# Fitting a minibinder to a putative blue copper protein

How do you grip a surface made mostly of loops? Our site, on a putative blue copper protein from Flavihumibacter petaseus, mixes aromatic and aliphatic side chains with polar groups, so a binder must cover greasy patches without stranding hydrogen-bond partners. Every structure here is computed, and each edit's effect is inferred from a prediction of the interface, never measured.

The target: MVFVSLAGCSKGDSYGSSGSNNNNGNNNTSTVLMENNNYSKASLTIKKGSTVTWKNNDYTTHNVTADDNSFNSGDIIAGYSYSRKFDASGTFPYHCTHHATMKATVVVN

The starting minibinder: SFYAKVYTFKDGSTLMRPFREKPDGTKEFGDAFIYKDKKGKLHPYPNIKSKKDLRKILKKRFSKKTIDKAIKELFQ

The predicted pose of the binder on its target:
Amino acid sequence: MVFVSLAGCSKGDSYGSSGSNNNNGNNNTSTVLMENNNYSKASLTIKKGSTVTWKNNDYTTHNVTADDNSFNSGDIIAGYSYSRKFDASGTFPYHCTHHATMKATVVVN
Amino acid sequence: SFYAKVYTFKDGSTLMRPFREKPDGTKEFGDAFIYKDKKGKLHPYPNIKSKKDLRKILKKRFSKKTIDKAIKELFQ
Repeated sequence: MVFVSLAGCSKGDSYGSSGSNNNNGNNNTSTVLMENNNYSKASLTIKKGSTVTWKNNDYTTHNVTADDNSFNSGDIIAGYSYSRKFDASGTFPYHCTHHATMKATVVVN
Repeated sequence: SFYAKVYTFKDGSTLMRPFREKPDGTKEFGDAFIYKDKKGKLHPYPNIKSKKDLRKILKKRFSKKTIDKAIKELFQ
């Protein structure tokens, strides 16, 4: 049994492990964890132009699929990430297609 | 971060099978495998439902004998 942390893995609009900065002023990046068949933030509010990174800290496969189908990460396996820049204001509900109760929202101001 | 069973090949590459430990102490496995090649590059294999599916992926890189050993270890 080994506890594994995968650095440098990502999928989506950009690939690679990025150093996540949780400050809103400099890098405009936010991280959402996928763990226990949930997103770690039920609602995330960001500024227009910000990037959100979803990291799968779970042992099962998840994804990030917009309810209106405007974006879709595809499957994100254990230890992998997906990033997306949000350039338009709005409310973006999304879900995991593998787990019916796994849903959340990005609010872009 | 996640727990995984790990098989290490002779060339130093590894194959990982993610799981969680359930409250009763048994393992619940996901349906993905992660291959880390000898240069450290990660190769994800989602949606692996069976030993047969895994053999199909691994035969591109390893002999049947090596694959048999890896599967025995990862599925025990």

At the outset, the binder's first residues lie along the target's N-terminal segment, while its strands meet target Y59, T61, I77, A78 and Y80. Each candidate is built on the running best and compared with it.

## 1. S1M and R20T

With S1M and R20T, predicted affinity falls sharply, and the binder finds no reliable placement. Binder S1 had touched target F3, while R20 lay against target Y59 and hydrogen-bonded to it. Threonine may be too short for that job, though either edit could be responsible.

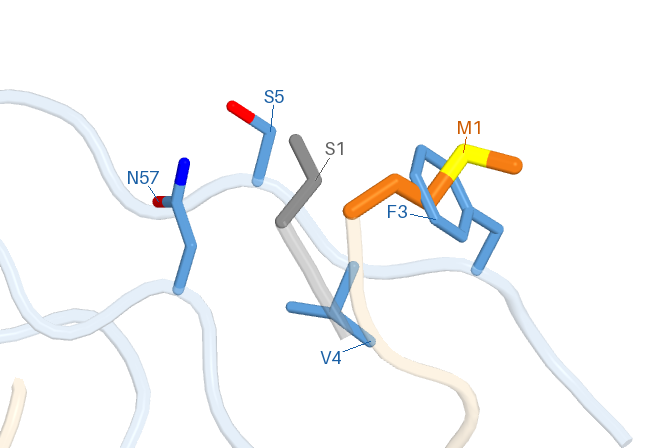
S1M overlaid on the earlier pose near target F3 and N57, with the old side chain gray, the new orange and target residues blue. Each close-up shows one of several predicted models, with close polar atoms joined by dashes; the discussion ignores those that don't recur across predictions.

## 2. A4V

A4V is predicted to improve binding and becomes the running best. Position 4, in the binder's first strand, trades a backbone hydrogen bond with target V2 for contact with target F3 and V4. Binder S1 gains backbone hydrogen bonds to target E35 and N57, and F2 also reaches N57. Valine's branched, nonpolar side chain plausibly reseats the whole terminus.

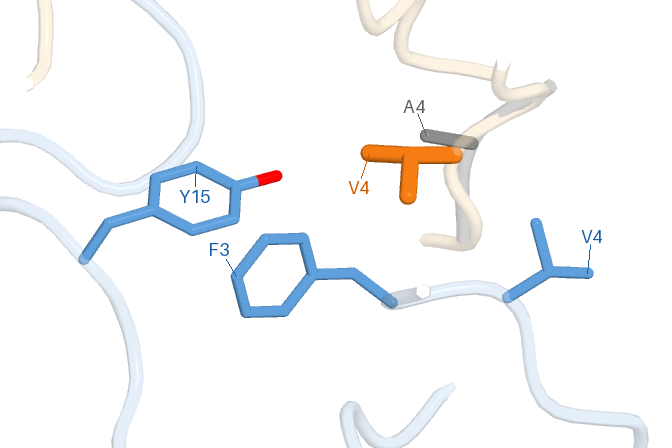
A4V near target F3, V4 and Y15, with the old binder overlaid on the new pose.

## 3. E21Q, E28Y and P46S

The calculation disfavors E21Q, E28Y and P46S. Position 21 stays off the interface, and serine 46 only grazes target I77, where proline had rested. Tyrosine 28 touches target Y59 but lacks glutamate's hydrogen bond. As the pose shifts, binder R20 also loses its bond to Y59, and its new salt bridge with target D58 apparently cannot compensate.

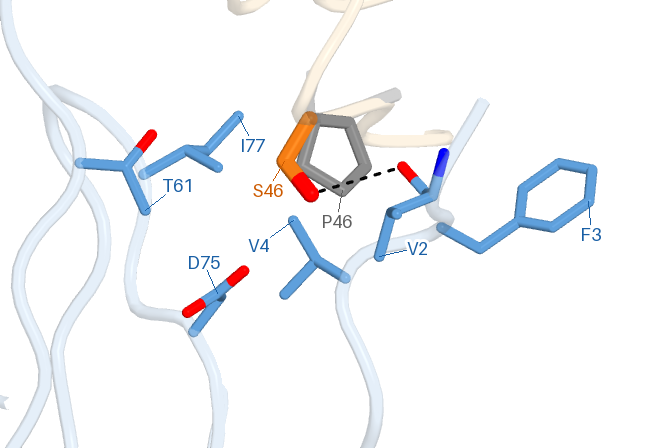
P46S near target T61, D75 and I77, with the old binder overlaid on the new pose.

## 4. F2K and V4I

Predicted affinity falls with F2K and V4I. Binder F2 had nestled among target N57, D58, Y59, A78 and G79, a niche that probably suits a flat ring better than a flexible, charged chain. Neither new residue holds a steady contact, and the binder shifts, exchanging S1's hydrogen bonds for others.

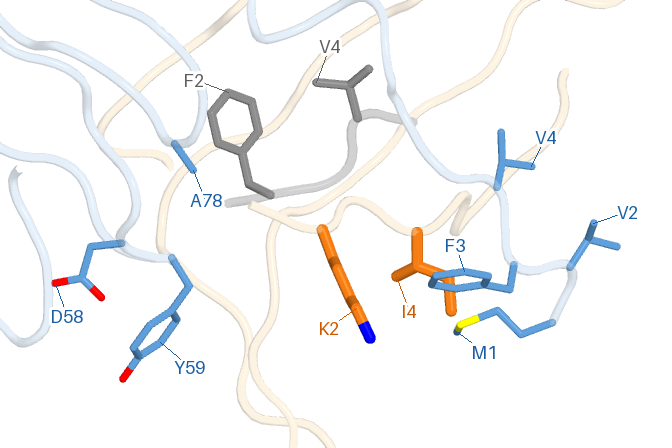
F2K and V4I with target F3, V4, D58, Y59 and A78.

## 5. R20W, E28W and P44Y

R20W, E28W and P44Y are strongly disfavored by the calculation, leaving no dependable pose. The tryptophans replace the binder's polar partners for target Y59, and tyrosine replaces a compact proline against target I77 and Y80. Crowding and lost hydrogen bonds are both plausible causes.

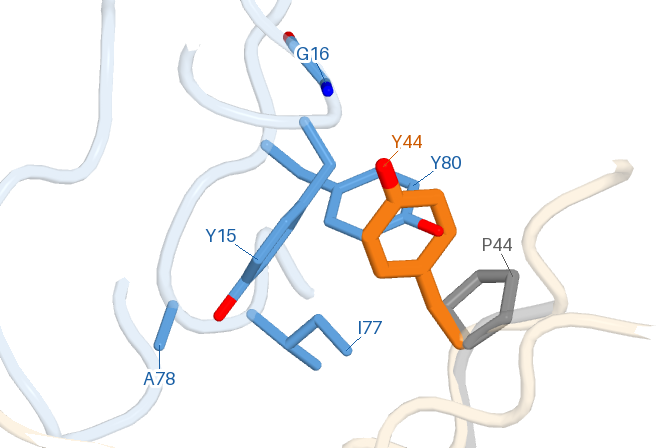
P44Y overlaid on the earlier pose near target I77 and Y80.

## 6. F2G, P18V and A32K

Together, F2G, P18V and A32K are predicted to impair binding severely. No convincing complex forms. Glycine deletes the binder's terminal ring, valine alters the contact with target Y59 and A78, and lysine brings a charge where alanine met hydrophobic target I77.

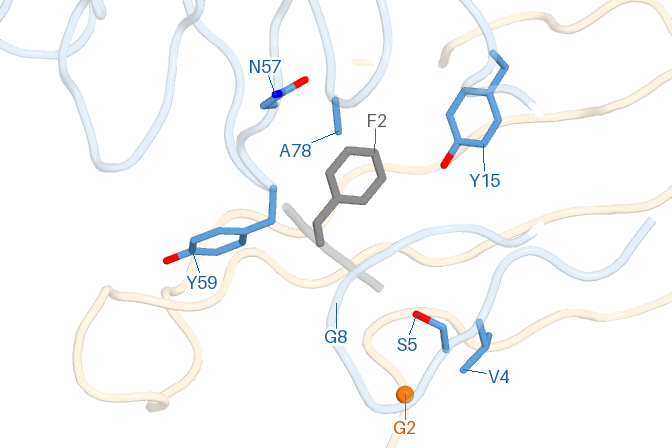
F2G overlaid on the earlier pose near target N57, Y59 and A78.

## 7. F2M, Y3F and E28D

For F2M, Y3F and E28D, predicted affinity drops. Methionine keeps part of the old niche and reaches target Y15, but binder residue 3 leaves target V4, and S1 loses its hydrogen bonds in the shifted pose. Aspartate retains glutamate's charge yet makes no hydrogen bond to target Y59, suggesting that reach matters.

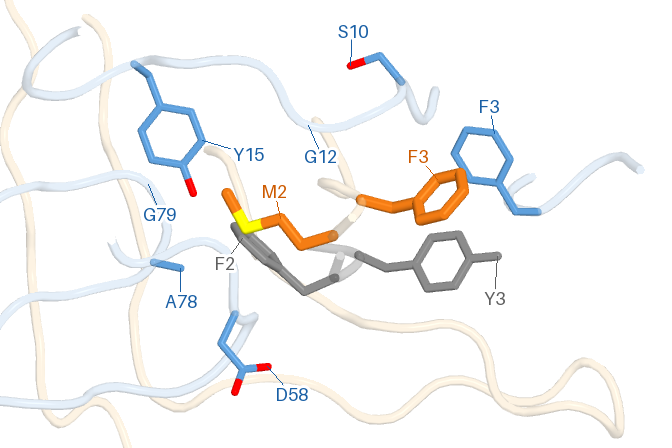
F2M and Y3F with target G12, Y15, D58 and A78.

## 8. F2M and Y3S

The calculation strongly disfavors F2M with Y3S, and cannot settle on a pose. Methionine did permit one in the previous candidate, so suspicion falls on serine, which offers target V4 little nonpolar surface. The comparison is imperfect, since position 28 also differs.

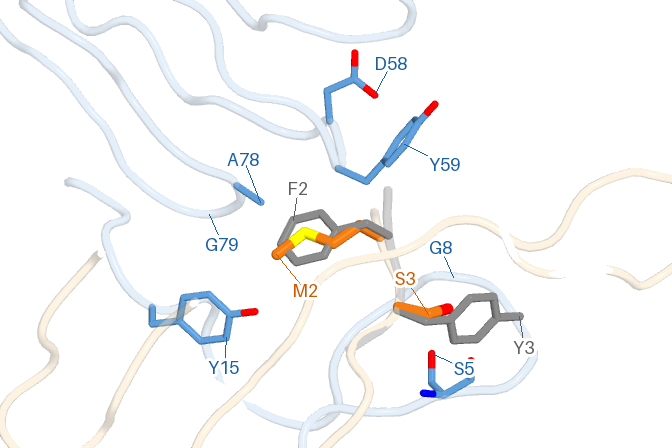
F2M and Y3S overlaid on the earlier pose near target S5, Y59 and A78.

## 9. Y3A, F19L and D31H

Predicted affinity plunges with Y3A, F19L and D31H, and the placement becomes uncertain. Binder F19 had only brushed target Y59. Likelier causes are shrinking the side chain against target V4 and replacing the loop aspartate that hydrogen-bonded to target T61.

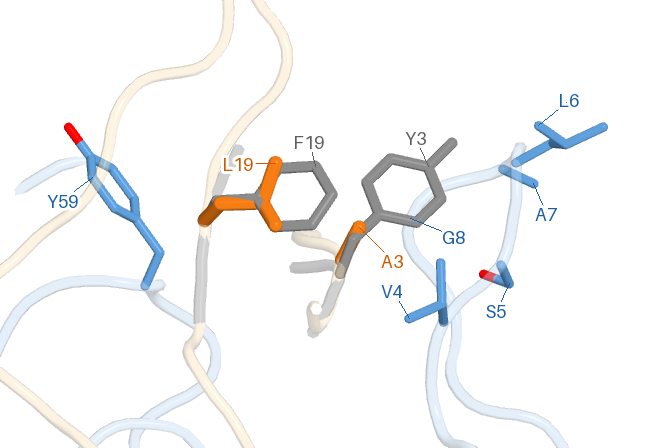
Y3A and F19L overlaid on the earlier pose near target V4 and Y59.

## 10. V6Y, F19A and P46D

V6Y, F19A and P46D are predicted to impair binding greatly, with no trustworthy pose. Binder V6 and F19 scarcely touched the target, so contacts say little about them. Aspartate 46 puts a charge where proline met target I77, probably a poor match.

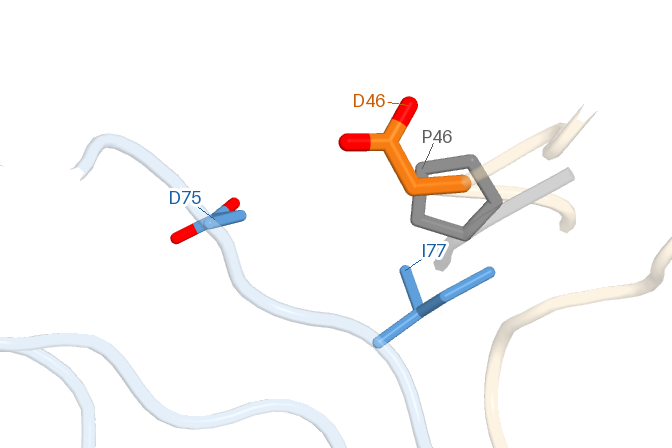
P46D with target D75 and I77.

## 11. F2V, Y3K and P44N

With F2V, Y3K and P44N, predicted affinity collapses and the pose is unresolved. Valine shrinks the binder's terminal anchor, lysine replaces the ring against target V4, and asparagine brings an amide to the I77 and Y80 patch. Each could cost hydrophobic contact.

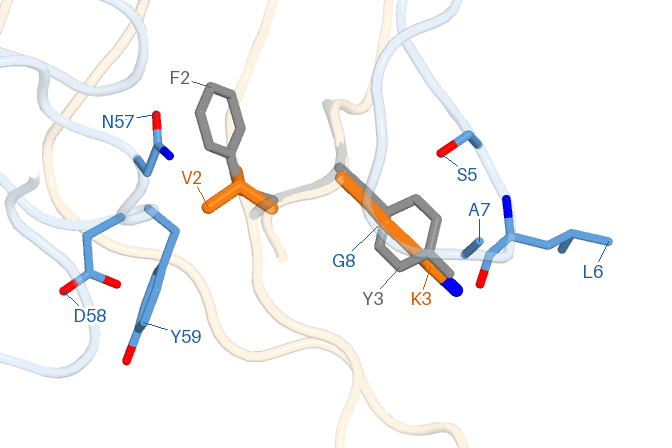
F2V and Y3K overlaid on the earlier pose near target L6, N57 and Y59.

## 12. Y3L, V6T and I34A

Predicted affinity rises with Y3L, V6T and I34A, giving a new running best. Leucine touches target V4 and L6, while threonine 6 and binder V4 form backbone hydrogen bonds with target F3 and S5, respectively. Alanine 34 meets target Y15 in place of I77 and Y80. Closer pairing with the target's N-terminal segment may explain the gain, but no edit is isolated.

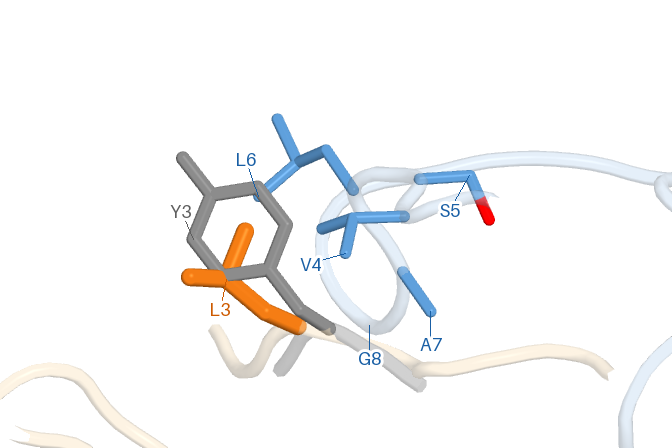
Y3L with target V4, S5 and L6.

## 13. K5I and P44V

K5I and P44V are heavily disfavored by the calculation. Isoleucine only skims target V2, where lysine had lain, and binder Y7 and P46 lose contacts too. Valine 44 still meets target I77 and Y80, so the contacts explain the size of the drop poorly.

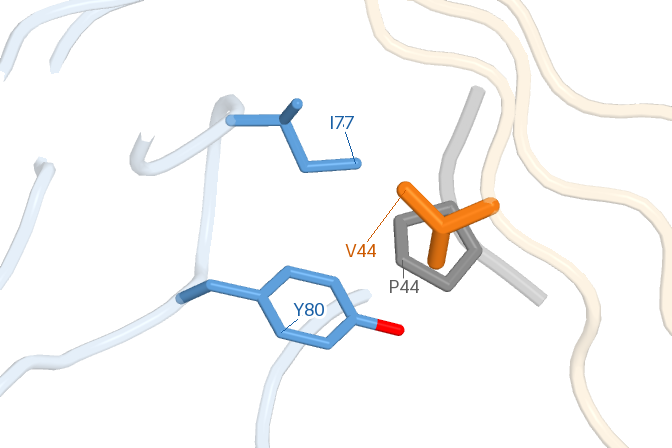
P44V with target I77 and Y80.

## 14. F2V and E73K

F2V and E73K send predicted affinity steeply down. Of phenylalanine's broad footprint, valine keeps only target N57 and A78, and residue 73, in the binder's second helix, leaves target V2. The pose shifts and S1's hydrogen bonds vanish, consistent with the ring holding the terminus in place.

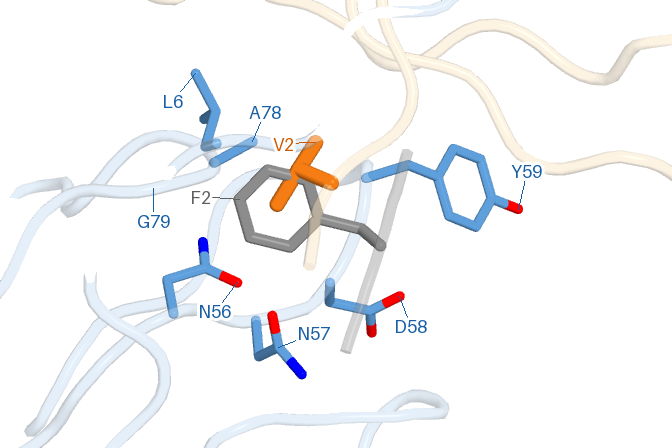
F2V with target N57, D58, Y59 and A78.

## 15. M16F and H43N

The calculation favors M16F with H43N, and both join the running best. In the binder's second strand, phenylalanine keeps methionine's contact with target Y15 and adds D13, while position 43 still just brushes Y80. Binder D31 gains a hydrogen bond to the backbone of target T61, though some contacts with the target's N-terminal segment disappear. A ring beside Y15 is an appealing explanation, but remains untested alone.

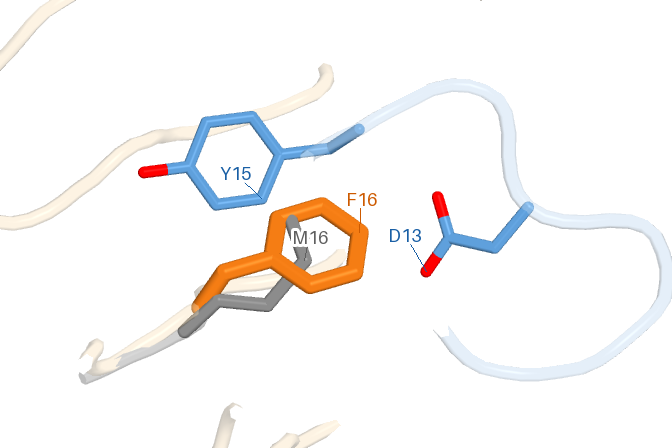
M16F with target D13 and Y15.

## 16. R20F, E28N and P46L

R20F, E28N and P46L are predicted to impair binding drastically, leaving no credible pose. Binder P46 was by now only grazing target I77. The other edits seem likelier causes, since phenylalanine cannot replace arginine's hydrogen bond to target Y59, and asparagine is shorter than glutamate and uncharged.

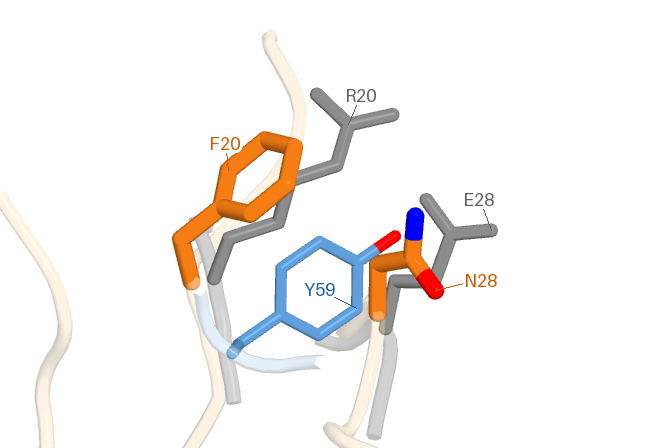
E28N and R20F overlaid on the earlier pose beside target Y59.

## What this target wants

The best design is candidate 15, carrying Y3L, A4V, V6T, M16F, I34A and H43N. Its modelled interface is confident, and its predicted binding is far better than the start's.

Its sequence: SFLVKTYTFKDGSTLFRPFREKPDGTKEFGDAFAYKDKKGKLNPYPNIKSKKDLRKILKKRFSKKTIDKAIKELFQ

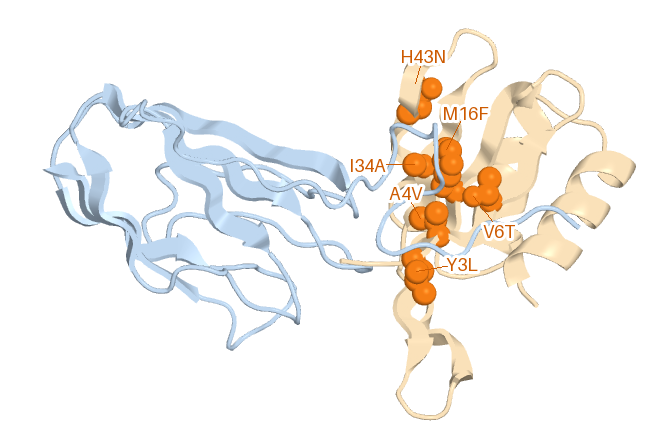
The final complex, with the target pale blue, the binder pale orange and side chains changed from the start as orange spheres.

The predictions favor an anchored binder terminus, with S1 hydrogen-bonding to target E35 and N57, and a phenylalanine at position 2 spanning Y15, Y59 and A78. They favor valine at position 4, the only edit tested alone, which joins binder F16, A34 and L42 in a nonpolar group around target Y15.

Target Y59 appears to want long, charged hydrogen-bond partners, binder R20 and E28, with P18 alongside. Binder D31 and K36 supply polar links to target T61 and S14. Compact, nonpolar A32 and P44 cover target I77, with P44 also meeting Y80.

The calculations argue against removing the ring at position 2, shortening or aromatizing Y59's partners, replacing P44, or putting charge beside I77. Those warnings all come from combined edits, so each is an inference.